# Minibinder edits against a haloacid dehalogenase from Agaricomycetes

The target is a haloacid dehalogenase from Agaricomycetes; the sequence may be one domain of it.

Target sequence: MSGGGYMHVLAFDIYGTILDTNTINVGLQSLLDIGEQKSTEICLLWRRYQLEYTWRLNSMGIYEPFDVVTSRAIEHALAEHGIKFDERKIVQIMAAYNRLQEFDDAAPAMQELRKLPNIEIVIFSNGTEDMVTKALQVDSLSTLTKRMFLADAAQTYKPSRAIYDGLVRHVNEGASQPVAADHVWLVSGNPFDVTGARSAGLQAIWVDRSSSGWIDRASRFEPTKVVQSLGEVVEFVRSL

Starting minibinder: MASSSGEETEEEREERKFKRKLRWFLRQVEAFIELNKEEKKEDDDDDDDDDDDITKDIESFIGNLFKKLF

Predicted starting complex, target first:
Amino acid sequence: MSGGGYMHVLAFDIYGTILDTNTINVGLQSLLDIGEQKSTEICLLWRRYQLEYTWRLNSMGIYEPFDVVTSRAIEHALAEHGIKFDERKIVQIMAAYNRLQEFDDAAPAMQELRKLPNIEIVIFSNGTEDMVTKALQVDSLSTLTKRMFLADAAQTYKPSRAIYDGLVRHVNEGASQPVAADHVWLVSGNPFDVTGARSAGLQAIWVDRSSSGWIDRASRFEPTKVVQSLGEVVEFVRSL
Amino acid sequence: MASSSGEETEEEREERKFKRKLRWFLRQVEAFIELNKEEKKEDDDDDDDDDDDITKDIESFIGNLFKKLF
Repeated sequence: MSGGGYMHVLAFDIYGTILDTNTINVGLQSLLDIGEQKSTEICLLWRRYQLEYTWRLNSMGIYEPFDVVTSRAIEHALAEHGIKFDERKIVQIMAAYNRLQEFDDAAPAMQELRKLPNIEIVIFSNGTEDMVTKALQVDSLSTLTKRMFLADAAQTYKPSRAIYDGLVRHVNEGASQPVAADHVWLVSGNPFDVTGARSAGLQAIWVDRSSSGWIDRASRFEPTKVVQSLGEVVEFVRSL
Repeated sequence: MASSSGEETEEEREERKFKRKLRWFLRQVEAFIELNKEEKKEDDDDDDDDDDDITKDIESFIGNLFKKLF
């Protein structure tokens, strides 16, 4: 493959990939005046309901923006734990959610990827523009918001086929060197996203943040590459 | 010069982790204060007793978050 014809697009997932969703745990302990164990349980339920809600909405053919979905999911998790809340508390929790801490390897990895002439980076997320922009307002990551494809543009959530097809169209709009779907690489810590991308003909790098190994059983689709850090993504894509 | 290849010392790693935690803490504090400014502006016709409650909420949040992080 000639160097000029070998452009690859890395489509980076945000929540659970660049941003550590577990960092909200300390915020919840403070905002709800609860212990670490209870906060951990609530955070796990919050994430499960957040994702479940996107899948249920997809199945119903309905779209609600991710801030609404995320807000309703925390209300569900709190209600299940018998914790009373009012609208002000939910607004406070959502403000904290919009400022999750990035993973330690994110900024160094992005700095190295920007040096690679055959690599383009796009943010690919369920999050709204407001959520993603706020979350990436750290010095080393803020420029990533210049190129994004978000669920709002597709009016559907991962892992529906349509959002991955939309991503491929998006990255090729006005491109002097269009890329085929198999030159678009999802980079995601989320197995449902990895299998979604693979089913749509994309390549997928699974970032195994928990070192659990691949245990997803929803389909027979598998990641193209398994790594344990964003630094390993950099190492891998240098070989392309 | 074996470490000149960009490997981080333990002291450098601990300093970086602390700076990241501190920056994140300050971002949470800023966001919380900003949120309370938004609520106060929308409730201008409310009495002054709400200002004392908002201040106590801010102080409690900051104190609790600090204790959990540091």

Structures and outcomes alike are computed here, not measured: a model predicts each interface, and its scoring says how binding should change.

## 1. R20H, W24H and Q28V

This candidate puts three edits on helix 1 of the parent, meaning the best design so far, which here is the starting design. The model predicts no real change in binding, so the parent stays as it is.

In the parent, R20 forms salt bridges with target E102 and D104, while W24 lies against target T23 and Q101. Both W24 and Q28 also hydrogen-bond to the backbone of target R99. H20 gives up the salt bridges but keeps polar contacts with Q101, E102 and D104, and H24 repeats the contacts of W24. V28 has no side-chain group for hydrogen bonding and is left with only a marginal contact to R99. The contacts that persist may offset those lost, though three edits made together cannot be told apart.

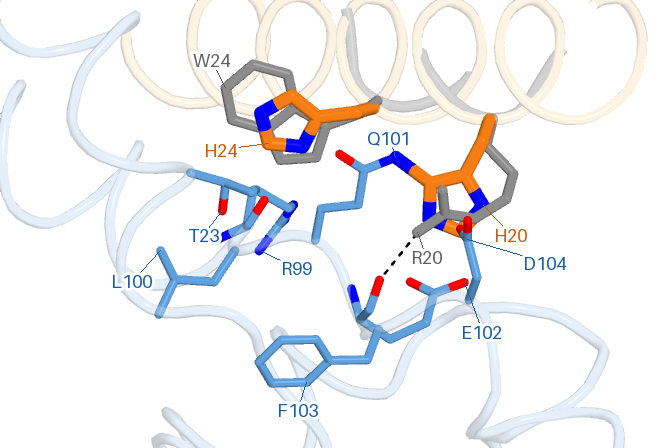
Close-up of R20H and W24H, old side chains gray and new ones orange, with target residues T23, R99, Q101, E102 and D104 among those in blue. These views use one predicted model apiece and draw its polar contacts as dashes; the description keeps to bonds found in a majority of the models.

## 2. R23E, R27I and L65M

Two edits on helix 1 and one on helix 2 make up this candidate, which the model rates about level with the parent. None is carried forward.

R23 has only a marginal contact with target D139, and E23 has no lasting one. R27 sits against target R99, a like charge, and hydrogen-bonds to the backbone of target K134. I27 still packs against R99 but loses that hydrogen bond. On helix 2, M65 keeps what L65 had: packing on target V26 and a hydrogen bond from its own backbone to S30. Elsewhere, the binder's R16 loses its salt bridge with target D104. Taking a positive charge away from R99 may help balance these losses, but the contacts do not settle it.

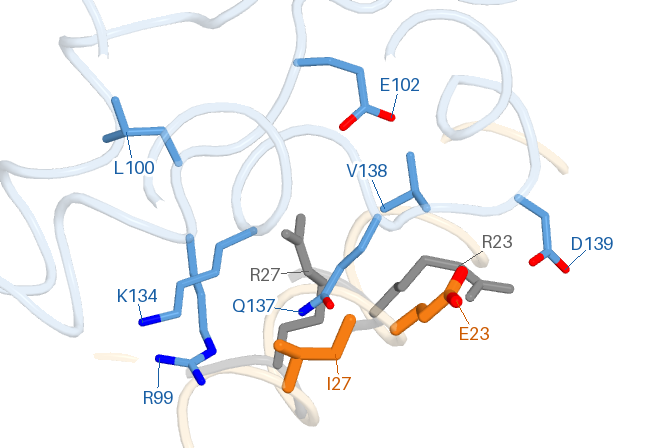
Close-up of R23E and R27I, with target residues R99, E102, K134 and D139 among those drawn.

## 3. R20H

Here the histidine edit at position 20 stands alone. Predicted binding is again about the same, and the parent is kept.

R20 lies on helix 1 opposite the acidic target loop that holds E102 and D104, and it forms salt bridges with both. H20 loses those charge pairs. It still packs on Q101, E102 and D104, hydrogen-bonds to Q101 and to the backbone of E102, and keeps its own backbone hydrogen bond to Q101. Histidine is polar but mostly uncharged at neutral pH, so the surviving polar contacts probably make up for much of the lost charge pairing. Arginine suits this acidic loop, yet by the model it is not indispensable at this position.

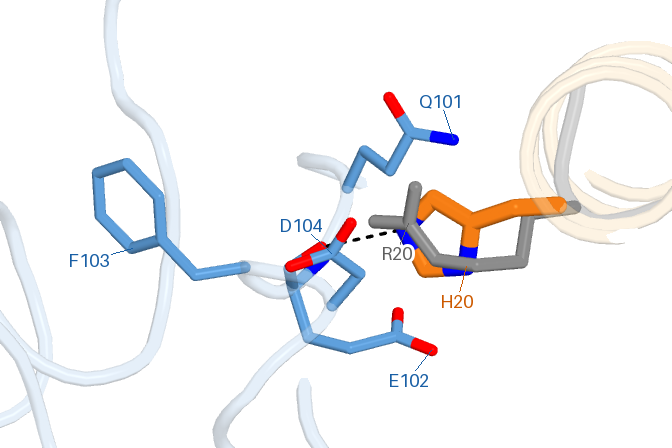
Close-up of R20H, with target residues Q101, E102, F103 and D104.

## 4. R27L, D57Q and N64P

With one edit on helix 1 and two on helix 2, this candidate is less likely to bind than the parent, by the model. It is a plain loss, and the edits are dropped.

In the parent, R27 packs on target R99 and hydrogen-bonds to the backbone of target K134. D57 forms a salt bridge with target R88, and N64 rests on target S30. The model does not settle on a trustworthy placement for the new candidate, so its contacts cannot be read. Q57 has no charge to pair with R88, and proline tends to disrupt a helix, so either could contribute. The set does not show which edit matters.

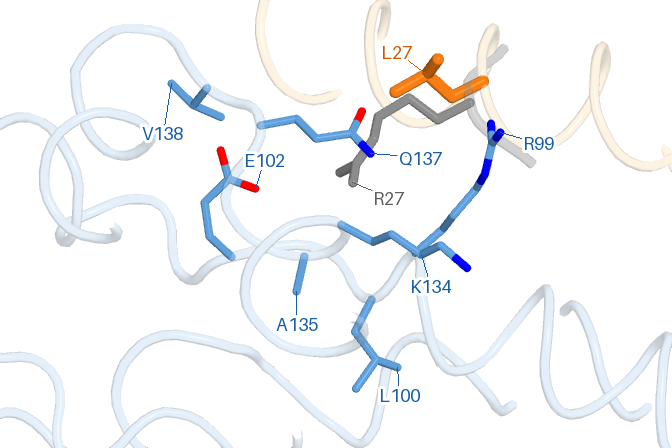
Close-up of R27L, with target residues R99, L100, E102 and K134 among those drawn.

## 5. W24I

A single edit in helix 1 replaces a large aromatic side chain with a smaller aliphatic one. It is predicted to strengthen binding by a large margin, and I24 becomes part of the parent.

W24 packs on target T23 and Q101 and hydrogen-bonds to the backbone of target R99. I24 cannot make that hydrogen bond, but it keeps T23 and Q101 and adds target V26. The charged neighbors on the binder also change partners: R20 now pairs with target D20, R23 pairs with target D104, and R27 hydrogen-bonds to the backbone of target L100. In exchange, R16 loses its salt bridge with D104 and R20 loses its pairing with E102. A compact, nonpolar side chain probably suits the spot beside V26 better than a bulky one.

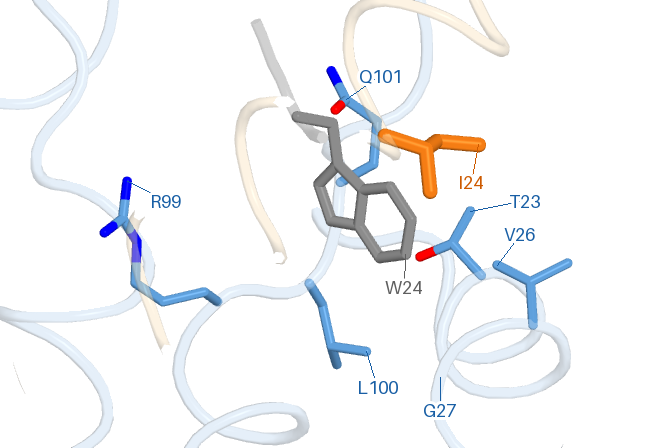
Close-up of W24I, with target residues T23, V26, R99 and Q101 among those drawn.

## 6. K68N

This edit near the end of helix 2 leaves predicted binding about where it was. Lysine stays in the parent.

K68 packs on target Q29 and hydrogen-bonds to the backbone of target I34. N68, shorter and uncharged, keeps Q29 and loses the link to I34. Next to it, the binder's K67 gains a salt bridge with target D33. That new charge pair may compensate for the lost hydrogen bond.

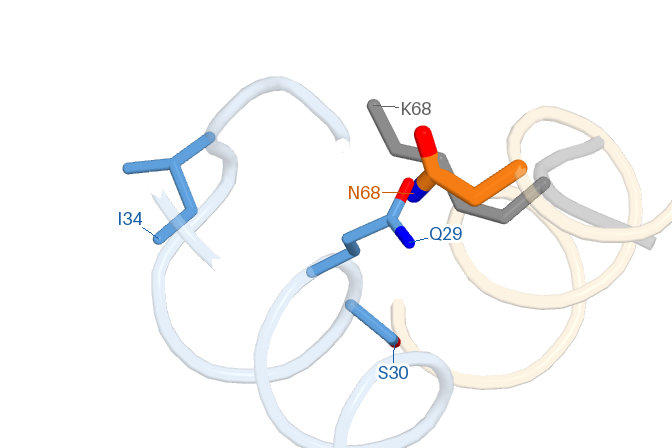
Close-up of K68N, with target residues Q29, S30 and I34.

## 7. L35A

Trimming this helix 1 side chain brings a predicted gain in binding, plain but smaller than the one from W24I. A35 is carried forward.

L35 packs on target V91, Q92 and A95, all on one helix. A35 reaches only Q92, so the direct contact shrinks. Elsewhere the binder gains: A31 now packs on A95, R16 regains a salt bridge with target D104, and R27 hydrogen-bonds to Q101. The smaller side chain may let helix 1 settle into a better overall fit, which would explain a gain despite fewer contacts at position 35 itself.

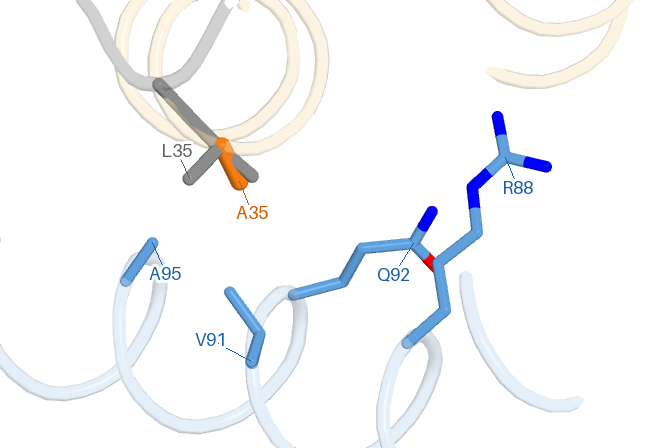
Close-up of L35A, with target residues R88, V91, Q92 and A95.

## 8. D57E, N64K and K68N

All three edits fall on helix 2, and together they make the candidate more likely to bind than the parent, by the model. The gain is plain, and all three are kept.

D57 already forms a salt bridge with target R88. E57 has the same charge on a longer side chain, keeps that bridge and adds a hydrogen bond to target Q92. K64 packs on target S30 just as N64 did. N68 stays on target Q29 and hydrogen-bonds to S30, while the links K68 had to V26 and the backbone of I34 disappear. F61 and L65 also lose their backbone hydrogen bonds to S30. The extra contact from E57 is a reasonable partial explanation, but the credit cannot be divided. K68N alone made no clear difference on an earlier parent.

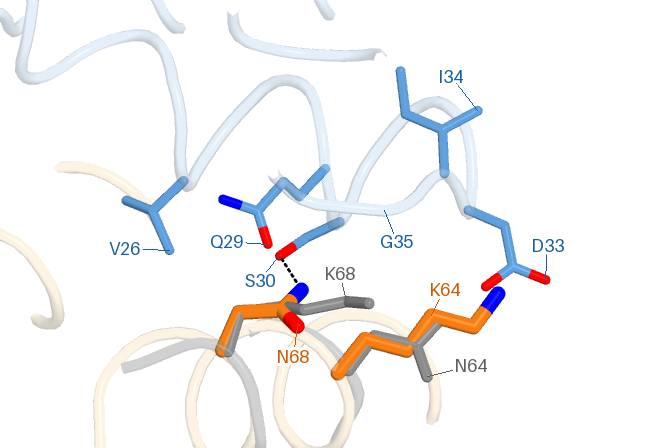
Close-up of N64K and K68N, with target residues V26, Q29, S30 and D33 among those drawn.

## 9. E14K

This edit reverses a charge early in helix 1, and predicted binding is about the same. E14 remains.

Neither E14 nor K14 keeps any steady contact with the target. Even a full swap from negative to positive probably counts for little this far from the interface.

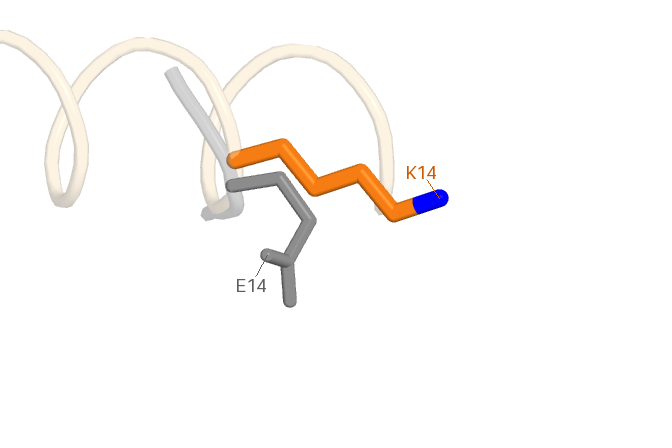
Close-up of E14K, where no target residue is close enough to be drawn.

## 10. S3P

An edit in the loop at the start of the binder has no clear predicted effect, and S3 is retained.

Neither serine nor proline touches the target steadily here. Proline stiffens a chain, but in a loop away from the interface that probably has little bearing on binding.

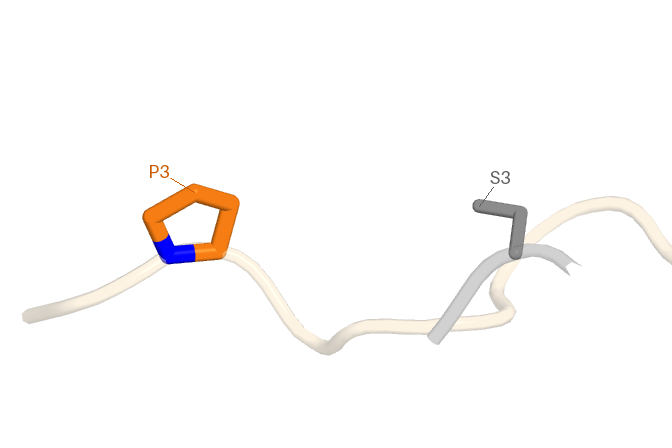
Close-up of S3P, with the old binder laid onto the new pose and no target residue close enough to be drawn.

## 11. M1S, S3P and I58T

Two edits in the opening loop and one on helix 2 leave the candidate about as likely to bind as the parent, by the model. The parent is unchanged.

None of the three positions has a steady target contact before or after. I58T makes a nonpolar side chain polar, but on a part of helix 2 that does not meet the target. The one new contact is elsewhere, where the binder's K64 packs on target D33. It brings no clear predicted benefit.

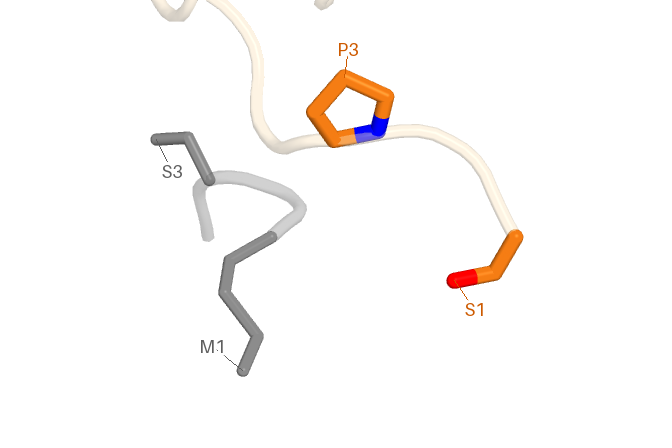
Close-up of M1S and S3P, with the old binder laid onto the new pose and no target residue close enough to be drawn.

## 12. E42K

Another charge reversal, this time in the loop between the helices, gives no clear change in predicted binding. E42 stays.

Residue 42 has no steady target contact with either side chain. The nearby E39, however, loses its salt bridge with target R88. E57 also pairs with R88 in the parent, which may be why losing one partner costs so little.

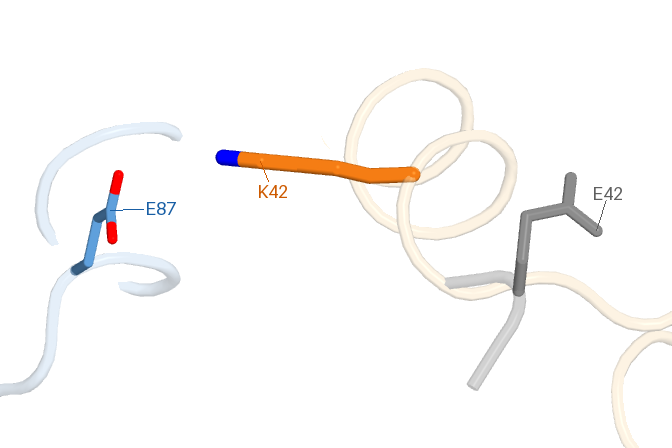
Close-up of E42K, with the old binder laid onto the new pose and target residue E87 drawn.

## 13. R23L

On helix 1, a charged side chain gives way to a nonpolar one, and the model sees binding as much the same. R23 is kept.

R23 forms a salt bridge with target D104. L23 cannot, and is left with a marginal contact to target Q101. R20 also pairs with D104 in the parent, so that neighboring arginine may cover for the loss.

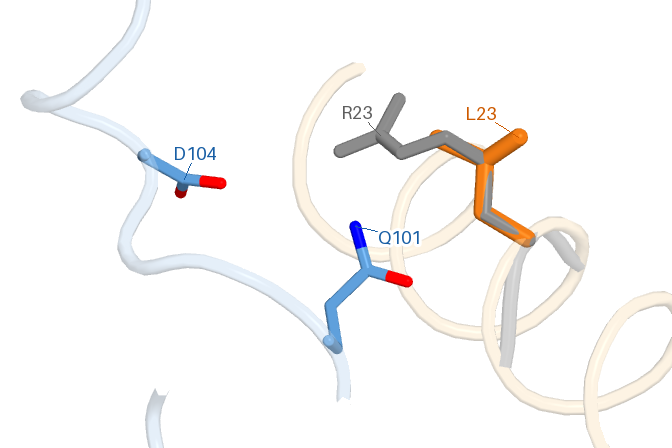
Close-up of R23L, with target residues Q101 and D104.

## 14. A35E, N68E and L69F

One edit on helix 1 and two on helix 2 are predicted to weaken binding by a large margin. All three are discarded.

A35 packs on target Q92, whereas E35 lies against target V91 and A95. E68 keeps the contacts of N68 with target Q29 and S30, and F69 stays on target V26 as L69 did. Around them, A31 loses A95, F32 loses Q92 and R20 loses its packing on Q101. A charged glutamate beside nonpolar V91 and A95 is a likely source of trouble, though the candidate does not isolate it.

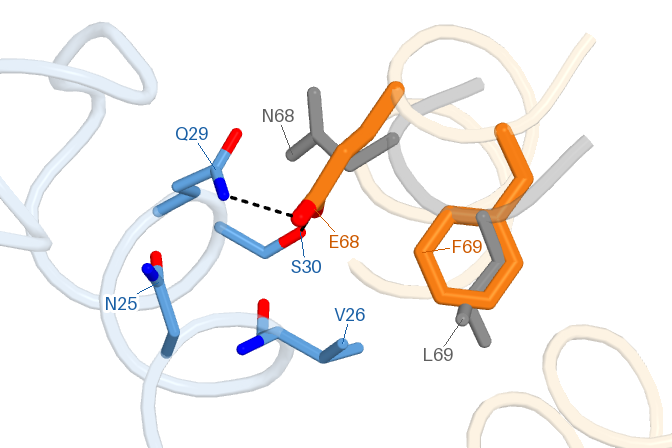
Close-up of N68E and L69F, with target residues N25, V26, Q29 and S30.

## 15. Q28E, A31L and K64N

This candidate changes two helix 1 positions and one on helix 2, and the result is a large predicted loss. The parent stands.

Q28 packs on target A96 and hydrogen-bonds to the backbones of A96 and R99. A31 fits against target A95 and R99, and K64 rests on S30. The model finds no placement it trusts for the new version, so there are no new contacts to compare. Leucine is much larger than alanine and may crowd the position facing A95, but the other two edits could matter as well.

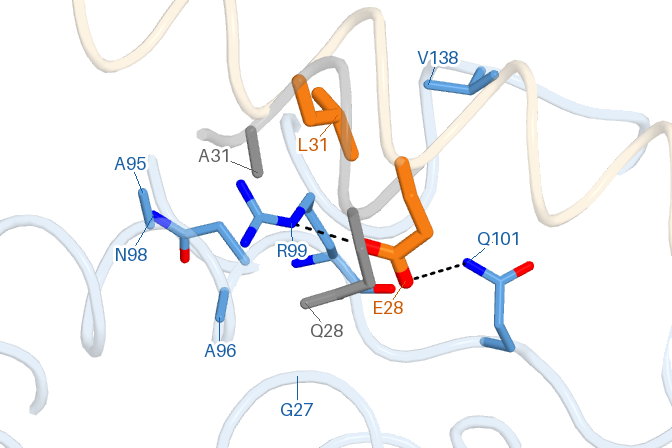
Close-up of Q28E and A31L, with target residues A95, A96, R99 and Q101 among those drawn.

## 16. F32L, E57I and K64L

Three edits to nonpolar side chains, one on helix 1 and two on helix 2, make the candidate far less likely to bind, by the model. None is adopted.

L32 keeps the packing of F32 on target L31 and Q92. E57 loses more: its salt bridge with target R88 and its hydrogen bond to Q92 both vanish, and I57 has no steady contact at all. L64 moves from target S30 to V26 and Q29. Losing the negative charge opposite R88 is the clearest deficit in the contacts, though the edits were not tested separately.

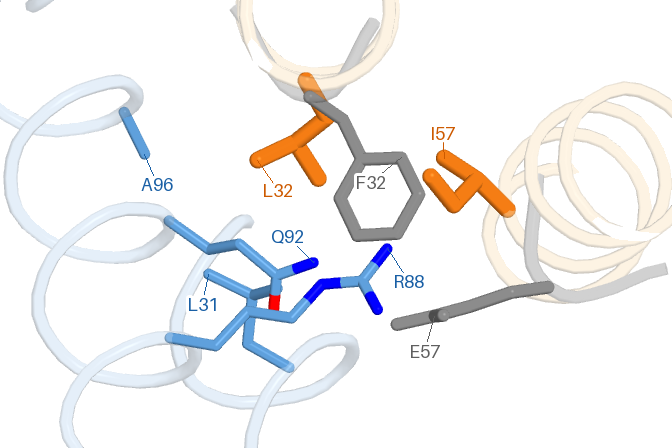
Close-up of F32L and E57I, with target residues L31, R88, Q92 and A96.

## 17. R16W

An edit toward the start of helix 1 swaps a positive charge for a large aromatic side chain. Predicted binding holds about steady, so R16 remains.

In the parent, R16 has only a slight contact with target D104. W16 packs on D104 and hydrogen-bonds to it, but R20 loses its packing on target Q101. The gain and the loss may roughly cancel.

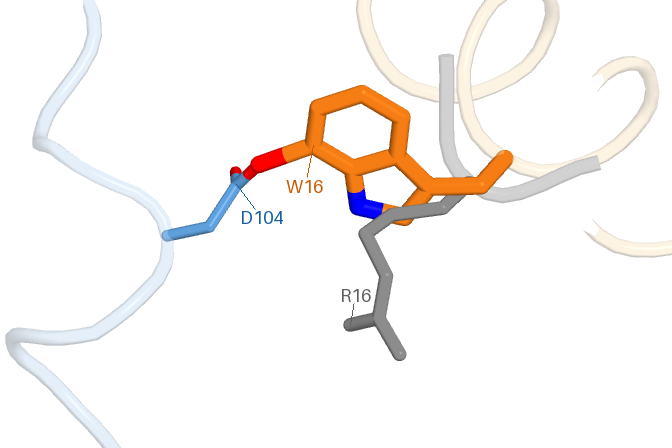
Close-up of R16W, with target residue D104.

## The best design

The overall best is the parent as it stands after candidate 8, carrying W24I, L35A, D57E, N64K and K68N. The model predicts much stronger binding for it than for the starting design.

Best minibinder: MASSSGEETEEEREERKFKRKLRIFLRQVEAFIEANKEEKKEDDDDDDDDDDDITKEIESFIGKLFKNLF

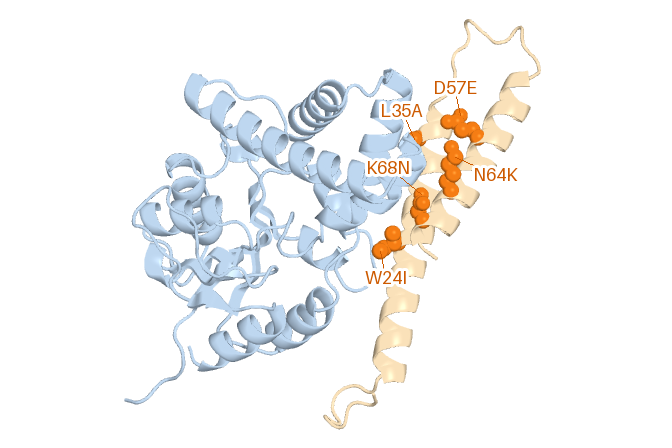
The whole final complex, target pale blue and binder pale orange, with the side chains that differ from the start as orange spheres.

## What this target wants from a binder

The predictions favor a helix 1 that offers positive charge to the acidic side of the target. In the best design, R20, R23 and R27 together engage target D20, E102 and D104. No single arginine looks essential: R20H and R23L each make little difference alone, and R27I is tolerated within a set.

Between those arginines, position 24 favors a compact nonpolar side chain against target T23 and Q101. Isoleucine is predicted to be far better than tryptophan there, and this is the clearest single-edit lesson. Farther along the helix, small side chains look best where it meets target Q92 and A95. Alanine beats leucine at position 35, while A35E and A31L appear only in candidates with large predicted losses, so caution there is sensible but not proven.

Target R88 calls for negative charge. E39 and E57 supply it, and N36 adds a hydrogen bond. Replacing the acid at 57 with glutamine or isoleucine occurs only in losing sets, which suggests keeping it without proving the point.

On helix 2, F61, L65 and L69 give nonpolar packing around target V26, S30 and L31, with F32 joining from helix 1. K64 and N68 serve the more polar patch at Q29 and S30. Position 68 accepts lysine or asparagine about equally when tested alone; the proline, asparagine and leucine edits at 64 all sit in losing sets, though asparagine was also the starting residue.

Edits at positions 3, 14 and 42, away from the interface, change little in the predictions. Effort is better spent on the residues that meet the target.